Residue replacements in a nanobody modelled against a plant proteinase inhibitor

Target, a proteinase inhibitor from a flowering plant (Mesangiospermae): MGDECQGKNSWPELVGFDGQTAAARIESENPNVNAIVVQEGFNVTTDYRCDRVWVWVSKAGKVTETPIIG

Starting nanobody, numbered sequentially like the target: QVQLQESGGGLVQAGGSLTLSCAVSGLTSSRNAVGWFRQAPGKEREFVAAIGTNPDDTYYTDSVKGRFTISRDNAKNTVFLQMNSLKPEDTAVYYCAAADFSGGPYSLLERDYAYWGQGTQVTVSS

Computed backbone of the complex, before any changes:
Amino acid sequence: MGDECQGKNSWPELVGFDGQTAAARIESENPNVNAIVVQEGFNVTTDYRCDRVWVWVSKAGKVTETPIIG
Amino acid sequence: QVQLQESGGGLVQAGGSLTLSCAVSGLTSSRNAVGWFRQAPGKEREFVAAIGTNPDDTYYTDSVKGRFTISRDNAKNTVFLQMNSLKPEDTAVYYCAAADFSGGPYSLLERDYAYWGQGTQVTVSS
């Protein structure tokens, strides 16, 4: 177990944004994370990490759920 | 120049296995991804699997998780897709693709992959 996650940890305001735009803003607002754009339907590992934000997008590339550290 | 060359496609019986290889040259960034996409006749091309610069960073589409394994040998600049328990619905042209993410956020979207191989046919018969 590491330290509790630092900085902003949730971006509900980015739902509906272009995925790359959202991911860039997330990394700008919390420099401790990598924001990774993934398409809905993709399976990811279920481990929890403080340095990662999944940015889920539709086929059209728009954010479909609130990005959250994990 | 970044170049990708797939190999290993072919005809296989349902339940069988096949290994695809992707030889990657010229991809020198410290943050990159190599992935596999596939296109079945009459369907849109879809994501199958990807691997980041760190070989533990692997990603799979739901329909292949548990059956396909992506791996990477950076010393040989080769990415492999081990396909087990193949089904007729896995029949498609499989494309290797690569992206350089050193200038921005990491993505697994098809449109963010700038470099593509020619594709290799995988046919699974019953």
């Amino acid at each position: 177990m590491g330290d509790e996650c630092q900085g902003k940890n949730s971006w509900p305001e980015l739902v509906g944004f272009d995925g790359q735009t959202a991911a860039a803003r997330i990394e700008s607002e919390n420099p401790n994370v990598n924001a990774i754009v993934v398409q809905e339907g993709f399976n990811v590992t279920t481990d929890y990490r403080c340095d990662r934000v999944w940015v889920w997008v539709s086929k059209a590339g728009k954010v479909t759920e609130t990005p959250i550290i994990g | 120049q970044v170049q990708l060359q797939e190999s290993g496609g072919g005809l296989v019986q349902a339940g069988g296995s096949l290994t695809l290889s992707c030889a990657v040259s010229g991809l020198t960034s410290s943050r990159n991804a190599v992935g596999w996409f596939r296109q079945a006749p009459g369907k849109e091309r879809e994501f199958v699997a990807a691997i980041g610069t760190n070989p533990d960073d692997t990603y799979y589409t739901d329909s292949v998780k548990g059956r396909f394994t992506i791996s990477r040998d950076n010393a040989k600049n080769t990415v492999f897709l081990q396909m087990n328990s193949l089904k007729p619905e896995d029949t498609a042209v499989y494309y290797c693709a690569a992206a350089d993410f050193s200038g921005g956020p990491y993505s697994l979207l098809e449109r963010d992959y700038a470099y593509w191989g020619q594709g290799t046919q995988v046919t699974v018969s019953s």

All structures and effects on binding were computed predictions, not measurements.

(1) The first candidate changed aspartate 57 to proline in CDR2 and serine 107 to glycine in CDR3. Asp57 had only grazed target Arg49, and Ser107 target Gln20 and Val37. Predicted recognition of the target was poorer than for the baseline, the starting nanobody. No reliable pose emerged, perhaps because proline and glycine altered the loops' preferred shapes.

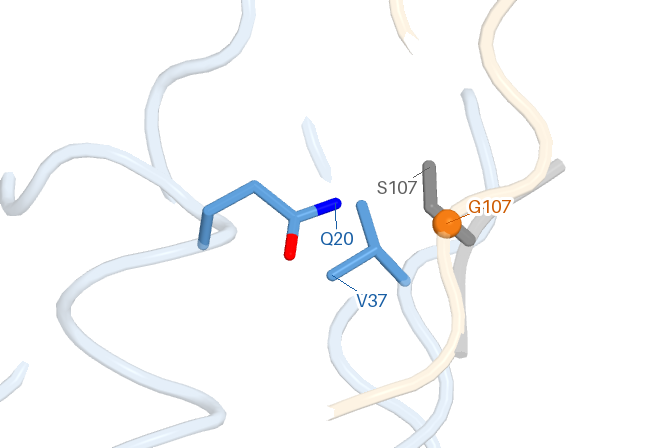
Serine 107 to glycine beside target Gln20 and Val37, with the old side chain gray, the new one orange and target residues blue. The close-ups each come from a single predicted structure, whose polar contacts are dashed; a bond that most other predictions lack is treated as absent in the text.

(2) Tyrosine 59 to methionine, tyrosine 106 to leucine and arginine 111 to threonine came together. Tyr59 had packed against target Trp54, Tyr106 had met target Ile36 and shared a backbone hydrogen bond with target Val37, and Arg111 had brushed target Ala60 and Gly61. The modelled interaction suffered. The binder could not be placed with confidence, leaving the cause unresolved.

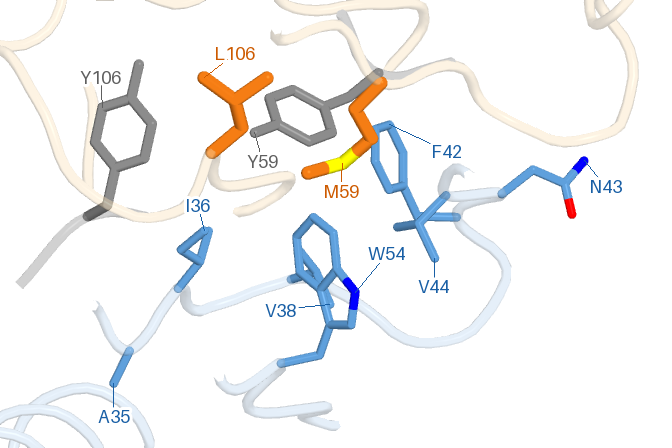
Tyrosine 106 to leucine and tyrosine 59 to methionine, overlaid on the earlier pose near target Ile36 and Trp54.

(3) Three CDR3 replacements followed: proline 105 to leucine, tyrosine 106 to alanine and leucine 109 to proline. Pro105 had rested on the target helix at Ala23 and Ala24, Tyr106 on target Ile36, and Leu109 on target Val37, Val38, Gln39 and Val57. With these in place, predicted engagement was worse than the baseline's. The pose was uncertain, plausibly because several nonpolar contacts were disturbed at once.

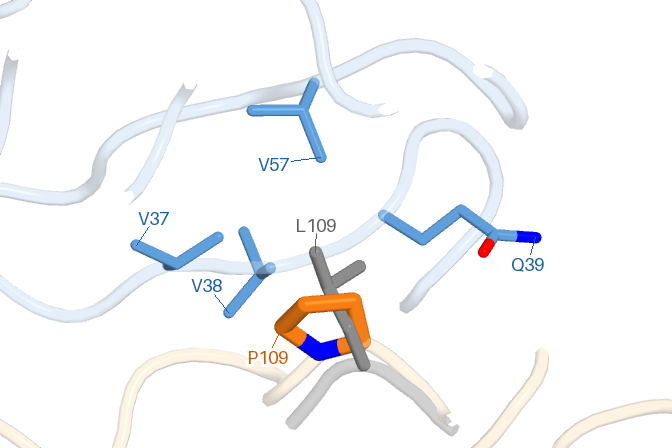
Leucine 109 to proline, overlaid on the earlier pose beside target Val37, Val38, Gln39 and Val57.

(4) Tyrosine 59 to glutamate and proline 105 to asparagine altered the residues lying against target Trp54 and the helix alanines, respectively. Modelling suggested much poorer binding and gave no dependable pose. Polar groups are costly to bury against nonpolar surfaces, which may have counted at either site.

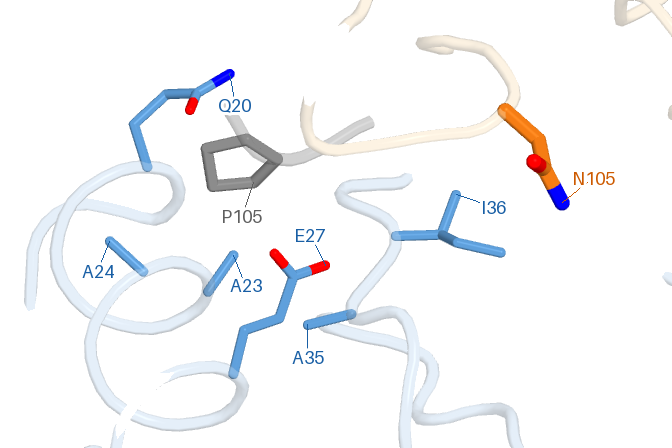
Proline 105 to asparagine, overlaid on the earlier pose near target Ala23, Ala24 and Glu27.

(5) Serine 107 to methionine was paired with arginine 111 to serine. Ser107 had lightly touched target Gln20 and Val37, and Arg111 target Ala60 and Gly61. The pair seemed to hurt predicted binding. No trustworthy arrangement resulted, which such faint original contacts did not explain.

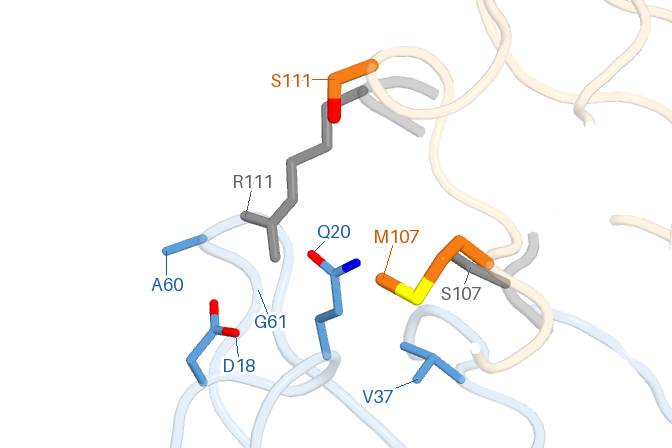
Serine 107 to methionine and arginine 111 to serine, with target Asp18, Gln20, Val37, Ala60 and Gly61.

(6) Glycine 52 to alanine and asparagine 54 to arginine changed CDR2 residues that had made no consistent target contact. Predicted recognition improved, and this candidate became the baseline. Neither new side chain held a steady contact, but neighbouring Pro55 now packed against target Asn34. The benefit may have been indirect, through the positioning of CDR2.

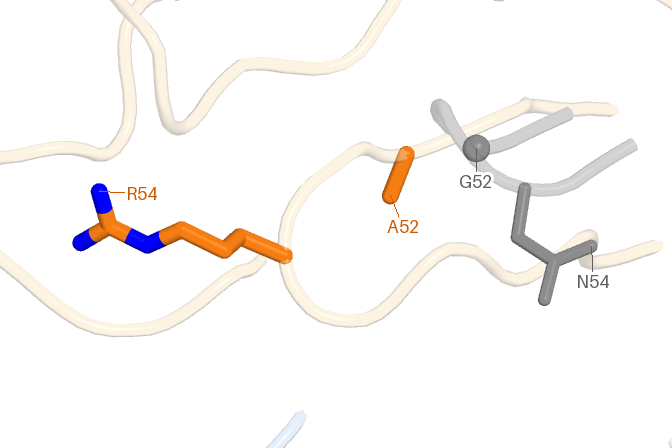
Glycine 52 to alanine and asparagine 54 to arginine, with no target residue near enough to be drawn.

(7) Tyrosine 59 to glycine was combined with tyrosine 106 to valine. In the new baseline, Tyr59 lay against target Ile36, and Tyr106 was hydrogen-bonded, backbone to backbone, with target Val37. The computed interaction suffered greatly. Without a reliable pose, the effects of removing the two rings could not be separated.

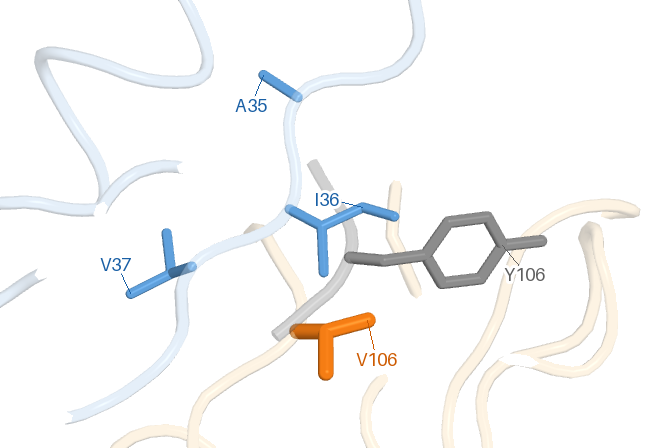
Tyrosine 106 to valine beside target Ala35, Ile36 and Val37.

(8) Aspartate 56 to proline accompanied tyrosine 59 to glycine. Asp56 had lacked a steady partner, whereas Tyr59 had covered target Ile36. With both in place, the target was predicted to be engaged far worse than by the baseline. The pose was again unresolved; stiffening one part of CDR2 while loosening another may have distorted it.

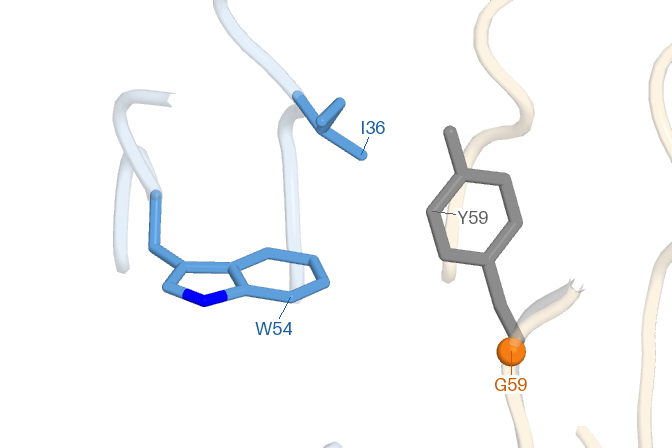
Tyrosine 59 to glycine, overlaid on the earlier pose near target Ile36 and Trp54.

(9) Tyrosine 59 to glycine was next joined by leucine 108 to methionine. Both old residues had packed on target Ile36, and Leu108 had also met target Trp54 and bonded to the backbone of target Val37. The calculation suggested poorer binding. Met108 kept those contacts and added target Val38, but Gly59 had no steady partner and the pose shifted. Pro55, Asp57 and Asp62 lost their links to target Asn34, Arg49 and Asn43, respectively, which probably outweighed the added packing.

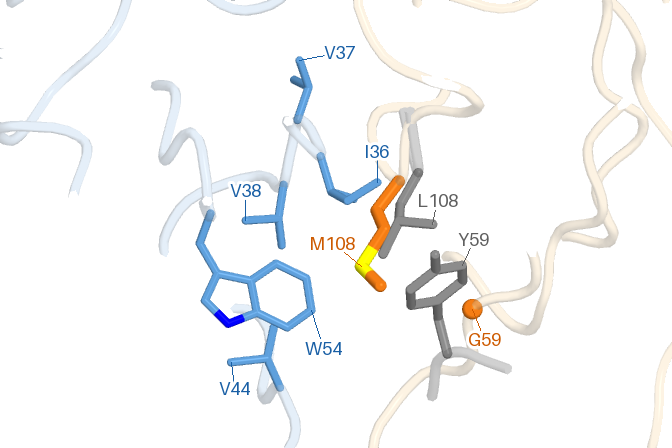
Leucine 108 to methionine and tyrosine 59 to glycine, with target Ile36, Val37, Val38 and Trp54.

(10) Tyrosine 106 to valine was tested with tyrosine 113 to phenylalanine. Tyr106 had supplied its backbone bond to target Val37, and Tyr113 no steady contact. The pair seemed to help predicted binding and was carried forward. Val106 kept the bond and packed on target Ile36, Leu108 reached target Phe42, and Phe113 made no lasting contact. Valine favors an extended backbone, which may have suited pairing with the target strand, although its contribution was not isolated.

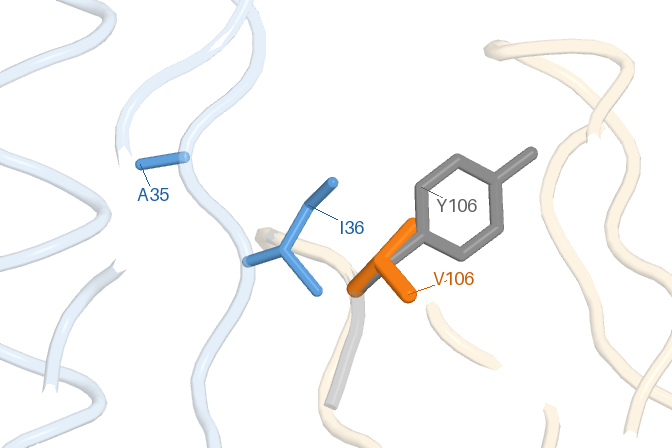
Tyrosine 106 to valine beside target Ala35 and Ile36.

(11) Tyrosine 59 to glycine was combined with glycine 104 to arginine. Tyr59 had been packed against target Ile36 and Trp54, while Gly104 had no regular partner. Predicted recognition improved over the baseline, and both replacements were kept. Gly59 only skimmed target Asn43 and Val44, and Arg104 target Gln20. However, Pro55 gained packing on target Ile36 and Arg52, and Arg31 in CDR1 bonded to the backbone of target Ala35. Asp62, Leu108 and Leu109 lost packing on target Asn43, Phe42 and Val38, respectively. Removing the ring may have let CDR2 settle closer, but candidates 7 to 9 indicated that any benefit depended on the surrounding sequence.

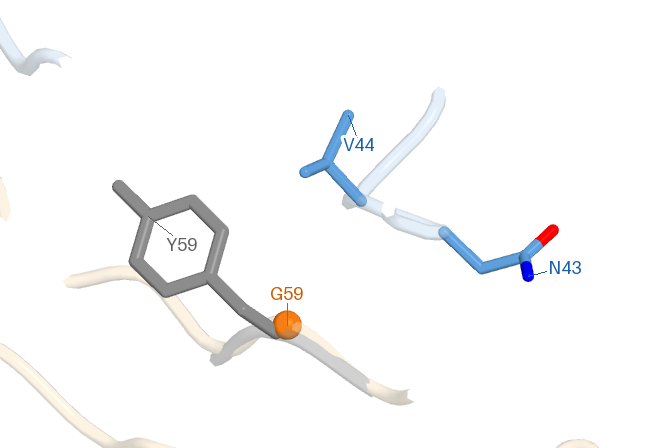
Tyrosine 59 to glycine near target Asn43 and Val44, with the earlier binder overlaid on the new pose.

(12) Alanine 52 to glycine, a reversion, came with leucine 108 to phenylalanine. Ala52 had grazed target Ile36; Leu108 had packed on target Ile36 and Val38 and paired with the backbone of target Val37. The modelled interaction suffered. Phe108 retained these contacts and added target Trp54, while Gly52 had no steady contact. Arg54 formed a salt bridge with target Asp51 but lay against like-charged target Arg49. Arg31 lost its bond to target Ala35, and Pro55 left target Asn34 and Ile36. This mixed exchange gave no clear explanation.

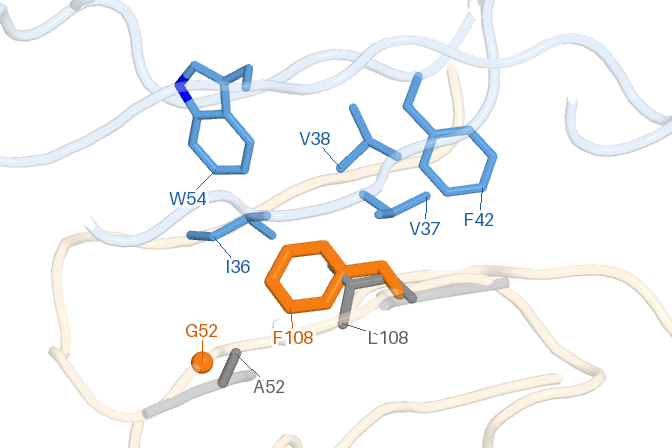
Leucine 108 to phenylalanine and alanine 52 to glycine, with target Ile36, Val38, Phe42 and Trp54.

(13) Proline 105 to valine and leucine 109 to serine were introduced together. Pro105 had nestled among target Ala23, Ala24, Glu27 and Ala35, and Leu109 against target Val37, Gln39 and Val57. With these in place, predicted engagement was far worse than the baseline's, and no credible pose was found. Proline's rigidity, leucine's nonpolar reach or both had probably helped to seat CDR3.

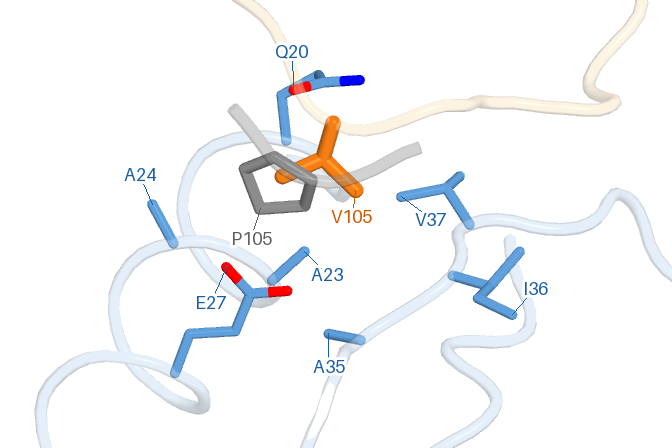
Proline 105 to valine, with target Ala23, Ala24, Glu27 and Ala35.

(14) This candidate changed glycine 103 to serine, leucine 108 to methionine and alanine 114 to aspartate. Gly103 had brushed target Glu27, Leu108 had lain along the target strand from Ile36 to Val38, and Ala114 had no steady contact. Modelling suggested better binding, making this the baseline. Met108 kept the backbone bond to target Val37 and packing on target Val38, while Ser103 and Asp114 had no consistent partners. Arg54 bridged to target Asp51 beside target Arg49, and Arg31 and Pro55 lost the same contacts as in candidate 12. Because these shifts had accompanied opposite outcomes, they did not explain the gain.

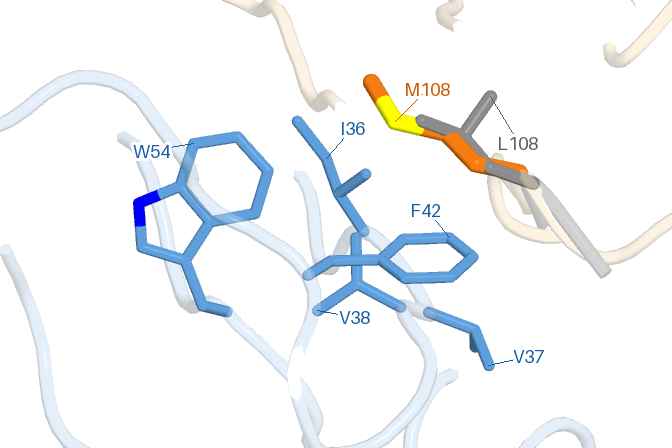
Leucine 108 to methionine, with target Ile36, Val37, Val38, Phe42 and Trp54.

(15) Arginine 31 to alanine was paired with aspartate 56 to serine. Arg31 had formed a salt bridge with target Glu27 and a hydrogen bond with target Asn34. Asp56 had bonded through its backbone to target Thr45, close to like-charged target Asp47. The pair seemed to hurt predicted binding severely, and no reliable pose remained. Losing the arginine's interactions plausibly outweighed any relief of repulsion.

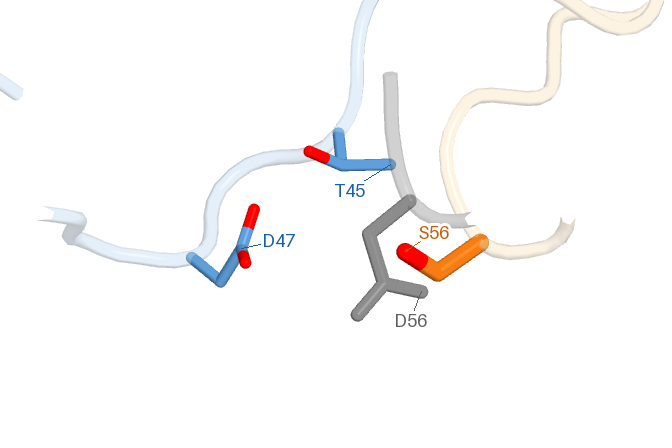
Aspartate 56 to serine beside target Thr45 and Asp47.

(16) Arginine 54 to lysine, proline 105 to arginine and arginine 111 to lysine came together. Arg54 had bridged to target Asp51 near target Arg49 and Arg52, Pro105 had sat on the target helix, and Arg111 had bridged to target Asp18. Predicted recognition was much poorer than the baseline's. Arg105 kept the backbone bond to target Gln20 and packing on the helix alanines, and formed a salt bridge with target Glu27; Asp57 gained one with target Arg49. Neither lysine preserved its predecessor's bridge, however. Charge alone apparently could not replace arginine's reach or proline's rigidity.

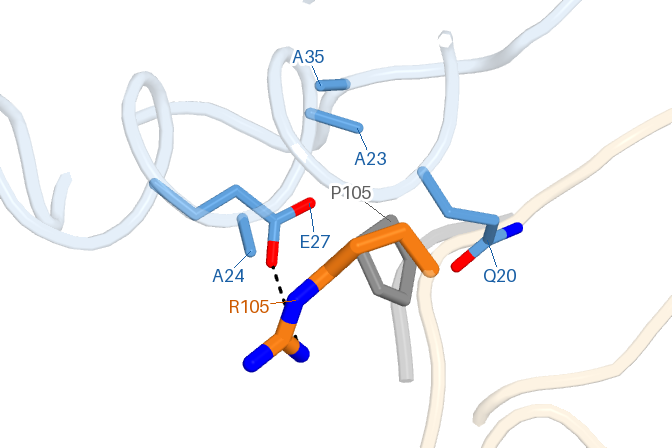
Proline 105 to arginine, with target Gln20, Ala23, Ala24 and Glu27.

(17) Two reversions, arginine 54 to asparagine and glycine 59 to tyrosine, accompanied aspartate 56 to valine. Arg54 had paired with target Asp51, Asp56 had bonded to target Thr45, and Gly59 had skimmed target Asn43 and Val44. The computed interaction suffered. Tyr59 packed on target Ile36, Val38 and Trp54, and Pro55, Ser107 and Met108 also gained packing. Yet Asn54 and Val56 held no steady contacts, Asp57 left target Ile36, and Thr58 lost its backbone bond with target Thr45. Extra packing apparently did not compensate for the lost polar links.

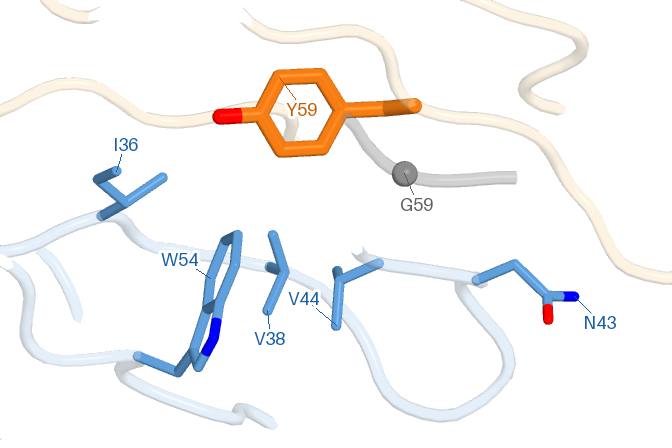
Glycine 59 to tyrosine, with target Ile36, Val38, Asn43, Val44 and Trp54.

(18) Serine 107 to tryptophan was combined with methionine 108 to valine. Ser107 had lain just within reach of target Gln20 and Val37, while Met108 had bonded to the backbone of target Val37 and packed on target Val38. With both in place, predicted engagement was far worse than the baseline's. The binder could not be placed reliably, possibly because the bulky indole or shorter valine upset the strand pairing.

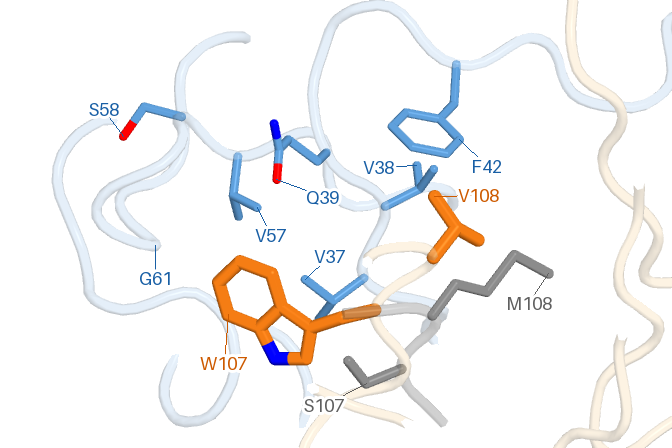
Methionine 108 to valine and serine 107 to tryptophan, with target Val37, Val38, Gln39 and Phe42.

(19) Arginine 54 to glutamate, threonine 58 to leucine and leucine 109 to valine were made together. Arg54 had bridged to target Asp51, Thr58 had paired with the backbone of target Thr45, and Leu109 had spanned target Val37, Val38, Gln39 and Val57. Modelling suggested much poorer binding. Glu54 merely grazed target Asn34, both Leu58 and Asp56 lacked the bonds to target Thr45, and Val109 no longer reached target Val57. These losses probably outweighed new Pro55 packing on target Asn34 and Ile36 and a bridge from Asp57 to target Arg49.

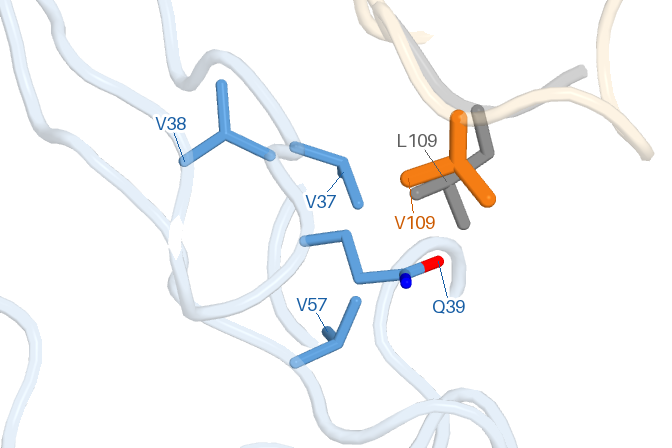
Leucine 109 to valine beside target Val37, Val38, Gln39 and Val57.

Candidate 14, which included the replacements from candidates 6, 10 and 11, was the best overall, with a confidently modelled interface and far better predicted binding than the start. Its sequence was: QVQLQESGGGLVQAGGSLTLSCAVSGLTSSRNAVGWFRQAPGKEREFVAAIATRPDDTGYTDSVKGRFTISRDNAKNTVFLQMNSLKPEDTAVYYCAAADFSSRPVSMLERDFDYWGQGTQVTVSS

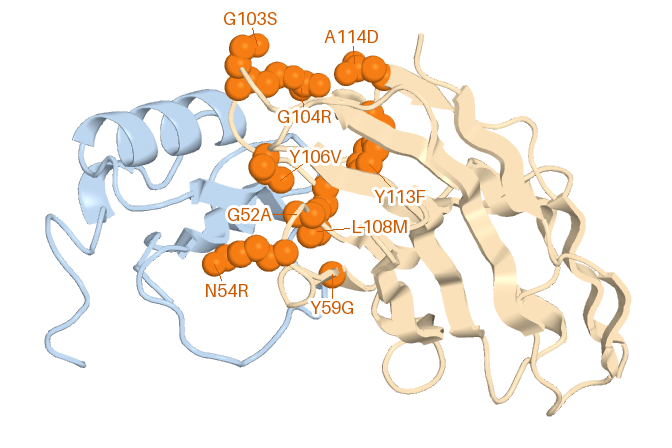
The final complex, with the target pale blue, the binder pale orange and side chains differing from the start as orange spheres.

The predictions favored a binder whose CDR3 paired with the target strand at Val37 through the backbones of residues 106 and 108. Valine at 106 and methionine at 108 supplied nonpolar packing on target Ile36 and Val38. They also favored compact Pro105 against the helix alanines, small Ser107, and a side chain at 109 as long as leucine to reach target Val57. Framework Phe47 covered target Phe42.

Around this core, the preferred design placed arginines at 31, 54 and 111 opposite target Glu27, Asp51 and Asp18, and Asp57 opposite target Arg52. Asp56 and Thr58 hydrogen-bonded to target Thr45, and framework Tyr60, Asp62 and Lys65 to target Asn43. Glycine at 59 suited this arrangement, though it had fared poorly in earlier combinations.

Candidates that replaced Pro105 or Ser107, shortened Leu109, removed these arginines or traded the Thr45 bonds for more packing were all disfavored. Since every candidate combined replacements, these preferences applied more firmly to the combinations than to any single residue.